Scientist: The target is a polyketide cyclase from the bacterium Nocardia nova, possibly one domain of a longer protein. Enzymes of this family help fold reactive polyketide chains into rings. The binder is a minibinder of 65 residues.
Target sequence: MGTDVVEAVAEVSGHRPEVWDLLISPGTYTRLFTGISSCECLADDGDSKLLRFGLCSARTGPRSVSAHITIGRYGRSFELDSPSSGFFANVRLHTVRDHTRVVVIVLVSGRWRPDRTPISHSAVSRWTEAGLGRLSELAEAGGPPAAAAPVLARRT
Starting binder sequence: MNKELIETIKKKREDKKEIYSLKKKLRKSGGGDKSIIKELDKVIKSYKEYQRMADELFDELAAAA
What does the site on the target look like?

Colleague: It is mostly the face of a β-sheet. Target V5, F88, V103, I105 and L107 give it greasy patches, the acids E79 and D81 sit on one side, and R73, R92 and H94 make another part basic or polar. Target P83, in a helix, lies at the edge. The binder lays two helices across this. Helix 1 puts L5, I6 and I9 on the greasy strands and K12 and K16 near the acids, while helix 2 brings D55, F58 and D59 to the arginines. Structures and binding effects alike are computed here; nothing has been measured.

Scientist: Take the first mutant, L5->Y plus K16->R, both in helix 1. L5 touches target I105, and K16 pairs with target E79 and hydrogen-bonds to T70. What happens?

Colleague: Predicted binding is much stronger, so this mutant becomes the running best. Y5 now hydrogen-bonds to target N90 and R92, which leucine could not do. R16 keeps the T70 and E79 contacts and adds a salt bridge to D81. Both changes plausibly suit a site with polar and acidic groups, but the pair doesn't show which matters more.

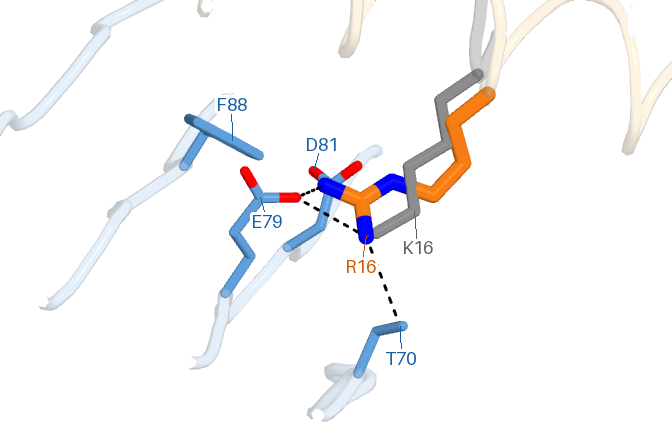
Close-up of K16->R, with the old side chain in gray, the new one in orange and target residues T70, E79, D81 and F88 in blue. Dashes in these pictures mark polar contacts in a single prediction; the description keeps to bonds found in a majority of the models.

Scientist: Next is Y5->W plus I6->K plus A65->Q. I6 rests on target V5 and E7, and A65 is at the binder's tail, hardly in contact with R101. Does this mutant gain anything?

Colleague: No, it is predicted to be very harmful, and the running best stays. The model finds no dependable placement for it, so its new contacts can't be read. One likely problem is K6, which puts a charge where a greasy side chain met target V5. The three mutations came together, so the blame can't be divided.

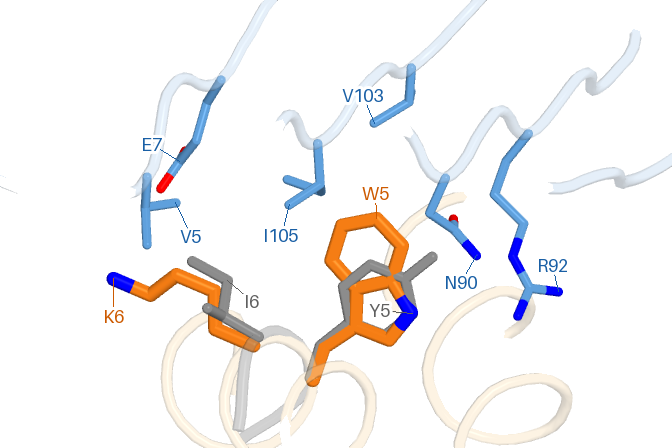
Close-up of Y5->W and I6->K, laid onto the earlier design's pose, with target residues V5, E7, N90, R92, V103 and I105.

Scientist: What about a single mutation, I9->L? That residue is in the middle of helix 1, against target F88 and N90.

Colleague: It is expected to help, and L9 is carried forward. Leucine is the same size and just as greasy, but branches differently. It keeps N90 and touches target I105 instead of F88. A better fit of shape may be the reason, though the contact list alone hardly explains the gain.

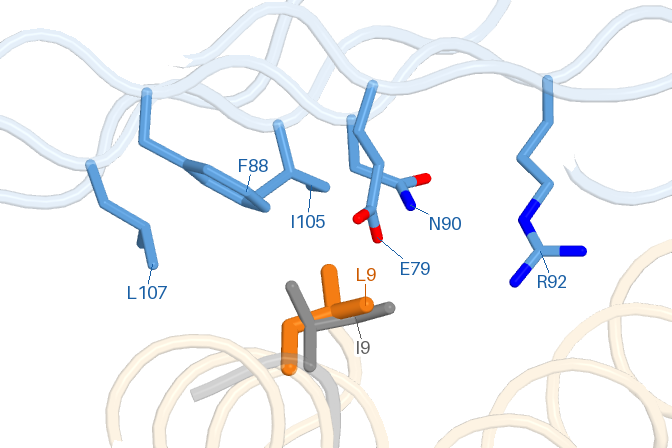
Close-up of I9->L, with target residues E79, F88, N90, R92, I105 and L107.

Scientist: Now helix 2: F58->M plus D59->N. F58 covers target R92, H94 and V103, and D59 forms a salt bridge with R73. How does the pair fare?

Colleague: Predicted binding is far weaker, so both mutations are dropped. No reliable pose comes out. Asparagine has no charge, so it can't keep the salt bridge to target R73, and methionine lacks phenylalanine's ring. Either loss could hurt, and this mutant doesn't separate them.

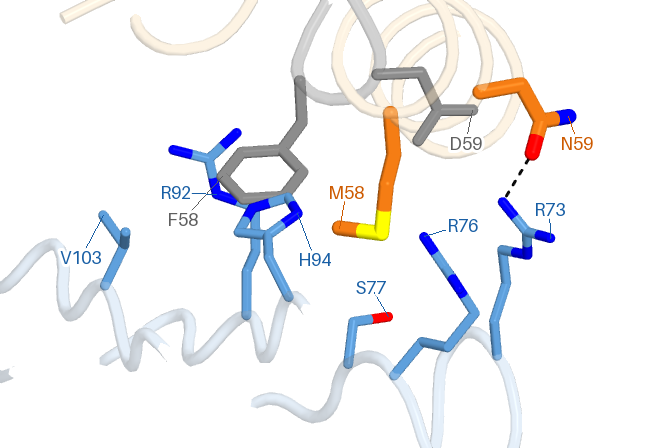
Close-up of F58->M and D59->N, with target residues R73, R76, S77, R92, H94 and V103.

Scientist: Then R16->L, alone. R16 is paired with both target acids, E79 and D81. Can a greasy residue stand in?

Colleague: Not according to the predictions: the mutation is expected to hurt badly, and R16 stays. The modelled complex is too uncertain to show where L16 goes. Because this is the only change, the inference is fairly direct: leucine has no positive charge to offer the two acids.

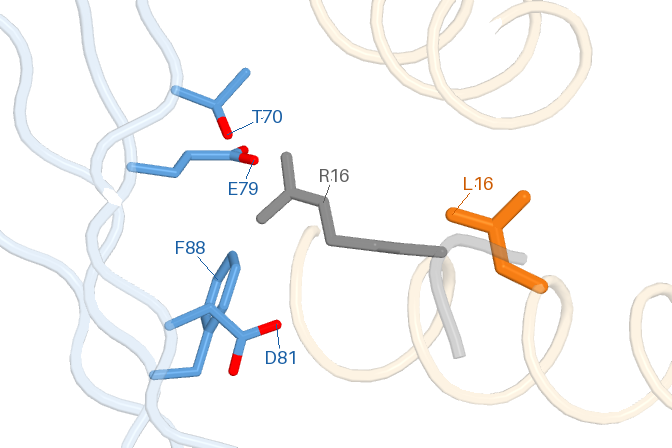
Close-up of R16->L, laid onto the earlier design's pose, with target residues T70, E79, D81 and F88.

Scientist: Suppose R16->L is combined with A62->D, in helix 2, where A62 touches target H94. Does the aspartate change the picture?

Colleague: The double mutant is still predicted to be very harmful and is not kept. D62 does gain a salt bridge to target R76 and a hydrogen bond to H94. L16 only rests against D81, with both of the arginine's salt bridges gone. The new contacts evidently don't make up for whatever is lost, and the missing charge at 16 is the likely cost.

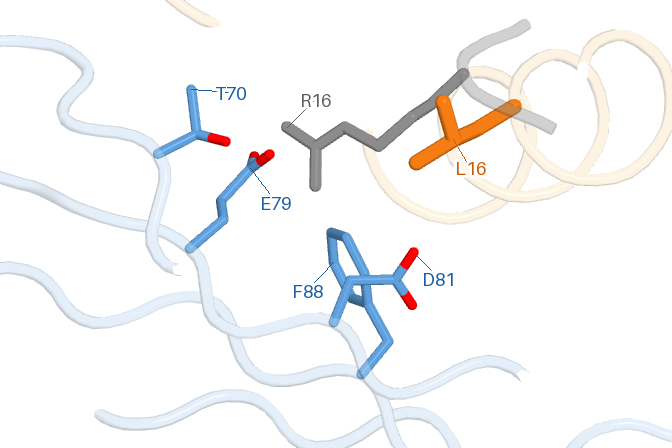
Close-up of R16->L in the double mutant, with target residues T70, E79, D81 and F88.

Scientist: And R13->L plus R16->Y? R13 lies over target F88 and L107 and hydrogen-bonds to the backbone of G86.

Colleague: Much weaker predicted binding again, and the running best is unchanged. No trustworthy pose emerges. Tyrosine, like leucine, can't form R16's salt bridges with target E79 and D81, which may be enough to explain it. What R13->L does by itself stays unknown.

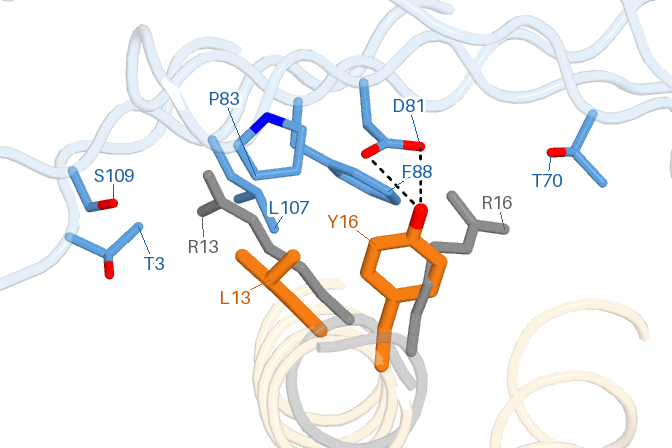
Close-up of R13->L and R16->Y, with target residues T3, T70, D81, P83, F88, L107 and S109.

Scientist: Here is M1->V plus F58->M. M1, in the loop before helix 1, touches target V5 and E7, and its backbone hydrogen-bonds to E7. F58 covers R92, H94 and V103.

Colleague: This mutant is predicted to be harmful, so M1 and F58 remain. The binder shifts on the target. V1 has no lasting contact, and M58 moves to R73, R76, S77 and R92, leaving H94 and V103. Y5 also loses its hydrogen bond to R92. With a shifted pose and two mutations, no single cause stands out.

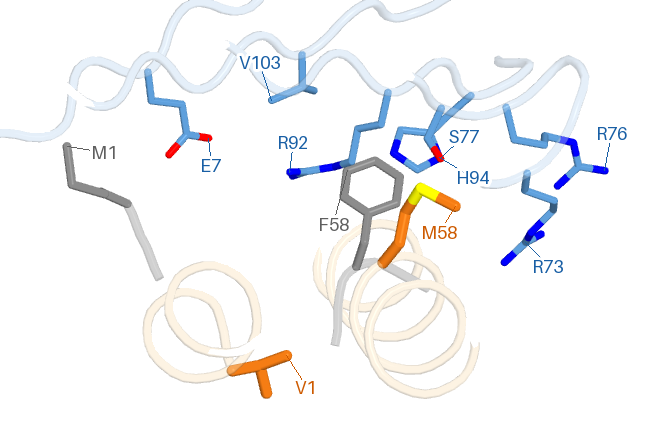
Close-up of M1->V and F58->M, with target residues E7, R73, R76, S77, R92, H94 and V103.

Scientist: What do L9->V plus A65->W do? One trims the middle of helix 1, and the other puts a large ring at the tail.

Colleague: They are expected to hurt a great deal, and neither is kept. The pose shifts here too. V9 touches target F88 and L107 instead of N90 and I105, while W65 reaches target E7, V9 and V103. R13 loses its hydrogen bond to G86. Perhaps the bulky tryptophan pushes the binder out of place, but the smaller valine could also contribute.

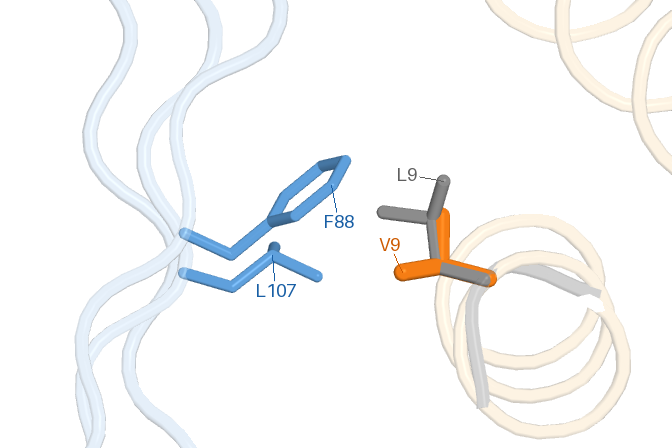
Close-up of L9->V, with the old binder laid onto the new pose and target residues F88 and L107.

Scientist: Next, L9->N plus K12->P plus A54->S. K12 pairs with target E79, and A54, in helix 2, is only just near R92.

Colleague: Predicted binding is far weaker, and all three mutations are left behind. The model can't place this mutant with any certainty. Proline tends to break a helix, and P12 falls inside helix 1, while N9 puts a polar group where leucine met I105. Either could do the damage.

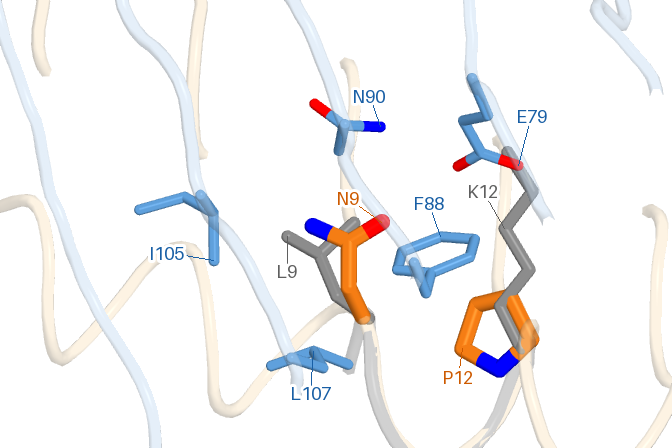
Close-up of L9->N and K12->P, laid onto the earlier design's pose, with target residues E79, F88, N90, I105 and L107.

Scientist: Back to helix 2, with F58->Q plus A62->L. Is a polar residue at 58 acceptable if 62 becomes greasier?

Colleague: The predictions say no: the pair is very harmful, and the running best holds. Its pose is unresolved, so the contacts explain little. Glutamine has neither the ring nor the greasiness that F58 brings to target H94 and V103, which is a plausible reason. L62 can't be judged from this mutant.

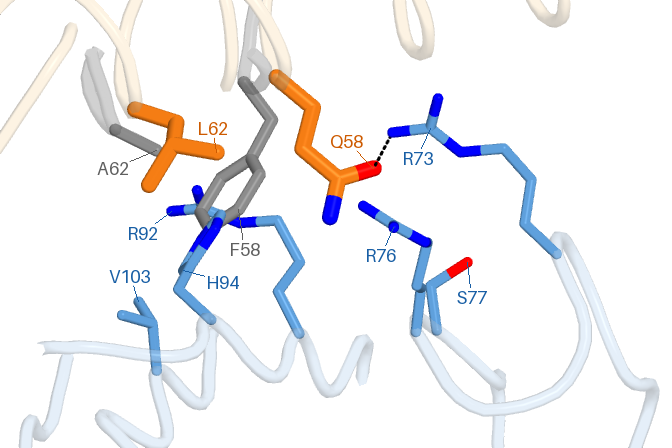
Close-up of F58->Q and A62->L, with target residues R73, R76, S77, R92, H94 and V103.

Scientist: How about R13->V plus F58->L, one mutation in each helix?

Colleague: Also predicted to be very harmful, and not adopted. V13 still covers target F88 and L107, though it loses the hydrogen bond to G86. L58 keeps only R92 of F58's three contacts, and D55 and A62 lose their hold on R73 and H94. The smaller, ringless side chain at 58 probably covers helix 2's part of the site less well, but the two mutations aren't separated.

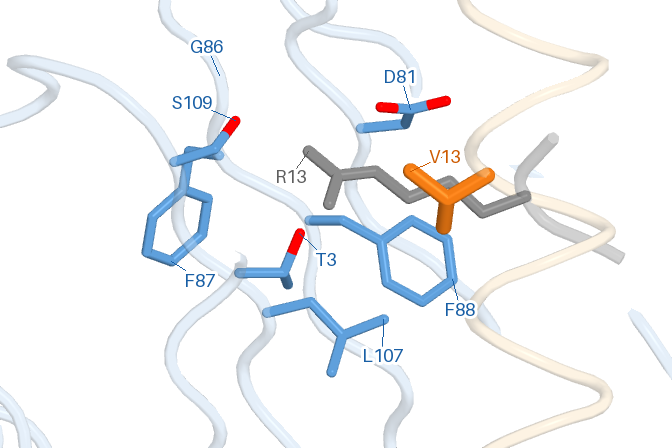
Close-up of R13->V, with target residues T3, D81, G86, F87, F88, L107 and S109.

Scientist: Consider M1->K plus K10->L plus A54->D. K10 lies along target L107.

Colleague: This mutant is expected to hurt badly, so the running best stands. On paper, K1 could suit target E7, D54 could suit R92, and L10 could suit L107. Yet no dependable pose appears, and the contacts don't say which mutation is at fault.

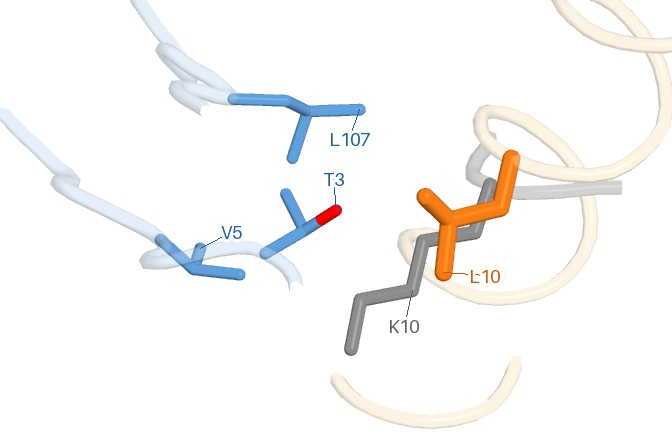
Close-up of K10->L, with target residues T3, V5 and L107.

Scientist: Then three in helix 1: K12->M plus R13->A plus R16->K. That last one restores the starting residue.

Colleague: Together they are predicted to be helpful, and all three are carried forward. M12 gives up its salt bridge but touches target E79 and F88. A13 keeps only F88. K16 holds D81 and hydrogen-bonds to T70. Y47 and Q51, in helix 2, now hydrogen-bond to E79, and Y20 reaches P83. Those new bonds may offset the lost charges, though no single mutation earns the credit.

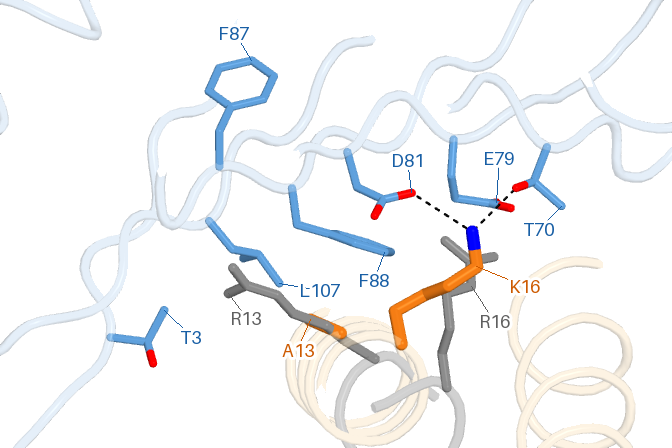
Close-up of R13->A and R16->K, with target residues T3, T70, E79, D81, F87, F88 and L107.

Scientist: With that as the running best, what does K10->F do on its own?

Colleague: It is predicted to be harmless, with no real gain, so K10 stays. F10 touches many more target residues: D4, V5, L107, S109, R111 and W112. Why that doesn't strengthen predicted binding isn't clear from the contacts.

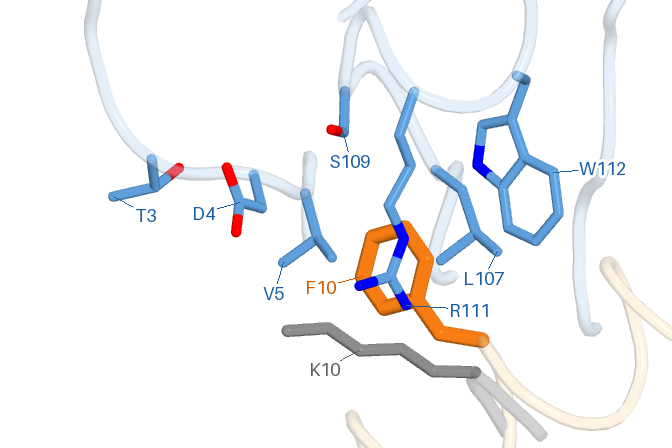
Close-up of K10->F, with target residues T3, D4, V5, L107, S109, R111 and W112.

Scientist: And L9->K alone, next to target N90 and I105?

Colleague: Very harmful, by prediction, and L9 is retained. The pose is too uncertain to read. As a single mutation, though, it points to one plain reason: a charged side chain is a poor replacement for a greasy one against I105.

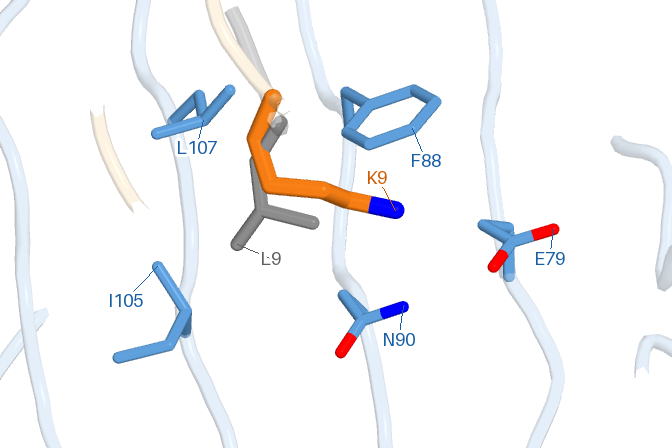
Close-up of L9->K, laid onto the earlier design's pose, with target residues E79, F88, N90, I105 and L107.

Scientist: Now Y20->S plus A62->I. Y20 touches target P83 near the end of the site, and A62 touches H94.

Colleague: Predicted binding is stronger, and this mutant becomes the running best. The small S20 still meets P83, and I62 still meets H94, with more greasy surface than alanine. K16 also touches F88 now. The extra bulk at 62 may help, but the contacts barely change and the two mutations are not separated.

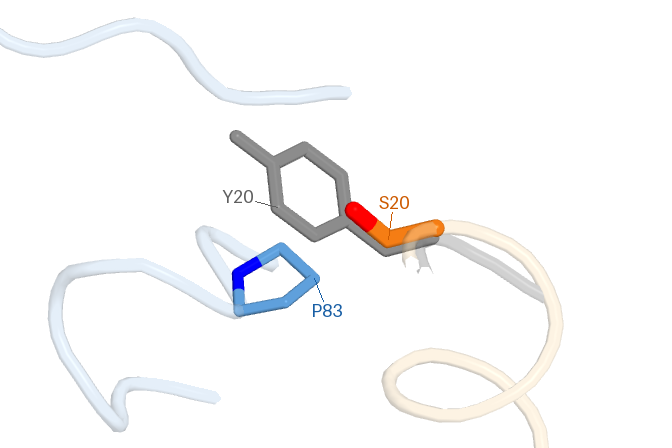
Close-up of Y20->S, with target residue P83.

Scientist: Last, K16->R plus S20->H. Does arginine do better here than lysine?

Colleague: There is no clear difference: the pair is predicted to be harmless, and the running best is kept. R16 holds D81 and F88 but loses the hydrogen bond to T70. H20 adds H68 and a hydrogen bond to D81, while K17 loses its bond to S109. Gains and losses may roughly cancel.

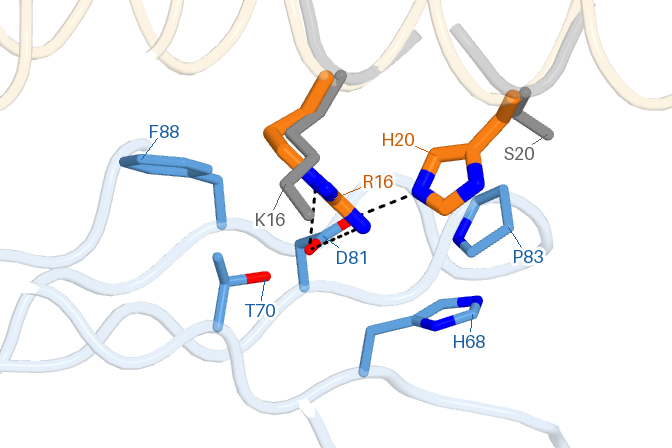
Close-up of K16->R and S20->H, with target residues H68, T70, D81, P83 and F88.

Scientist: So which design finishes as the best?

Colleague: The Y20->S plus A62->I mutant, whose predicted binding is much stronger than the starting design's. Compared with the start, it carries L5->Y, I9->L, K12->M, R13->A, Y20->S and A62->I.
Final binder sequence: MNKEYIETLKKMAEDKKEISSLKKKLRKSGGGDKSIIKELDKVIKSYKEYQRMADELFDELIAAA

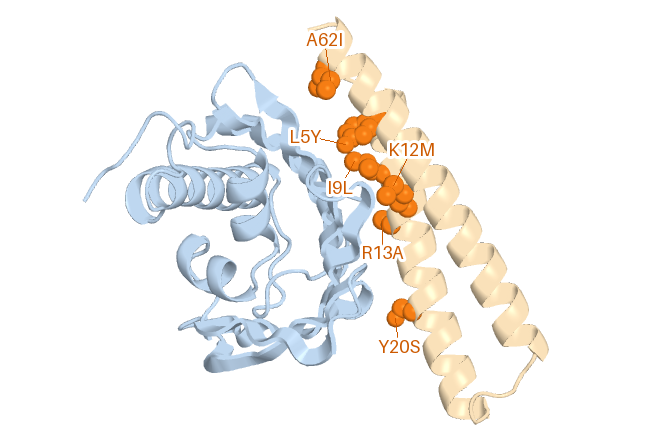
The whole final complex, with the target in pale blue, the binder in pale orange and the side chains that differ from the start as orange spheres.

Scientist: What does this target want from a binder, then?

Colleague: The predictions favor a greasy residue at 9 facing target N90 and I105, with leucine ahead of isoleucine and lysine clearly poor. They favor a positive charge at 16 for the acids E79 and D81: lysine and arginine both serve, while leucine alone is very harmful. Tyrosine at 5 looks good for N90 and R92, though it arrived with another mutation.

In helix 2, keep phenylalanine at 58 against R92, H94 and V103. Every mutant that replaces it is predicted to be worse, though always with a second mutation. D55 and D59 meet the target's arginines. D55 is never changed, and D59 only alongside F58, so keeping them is sensible rather than proven. Isoleucine at 62 is favored beside H94, with the same caution about paired mutations.

Other positions look more forgiving. Position 10 takes lysine or phenylalanine equally well, 13 accepts alanine in the combination tried, and 20 can be small. Avoid charge in the greasy centre of helix 1 and loss of charge at 16. Be wary, too, of proline within the helix and a bulky ring at the tail, though neither was tested alone.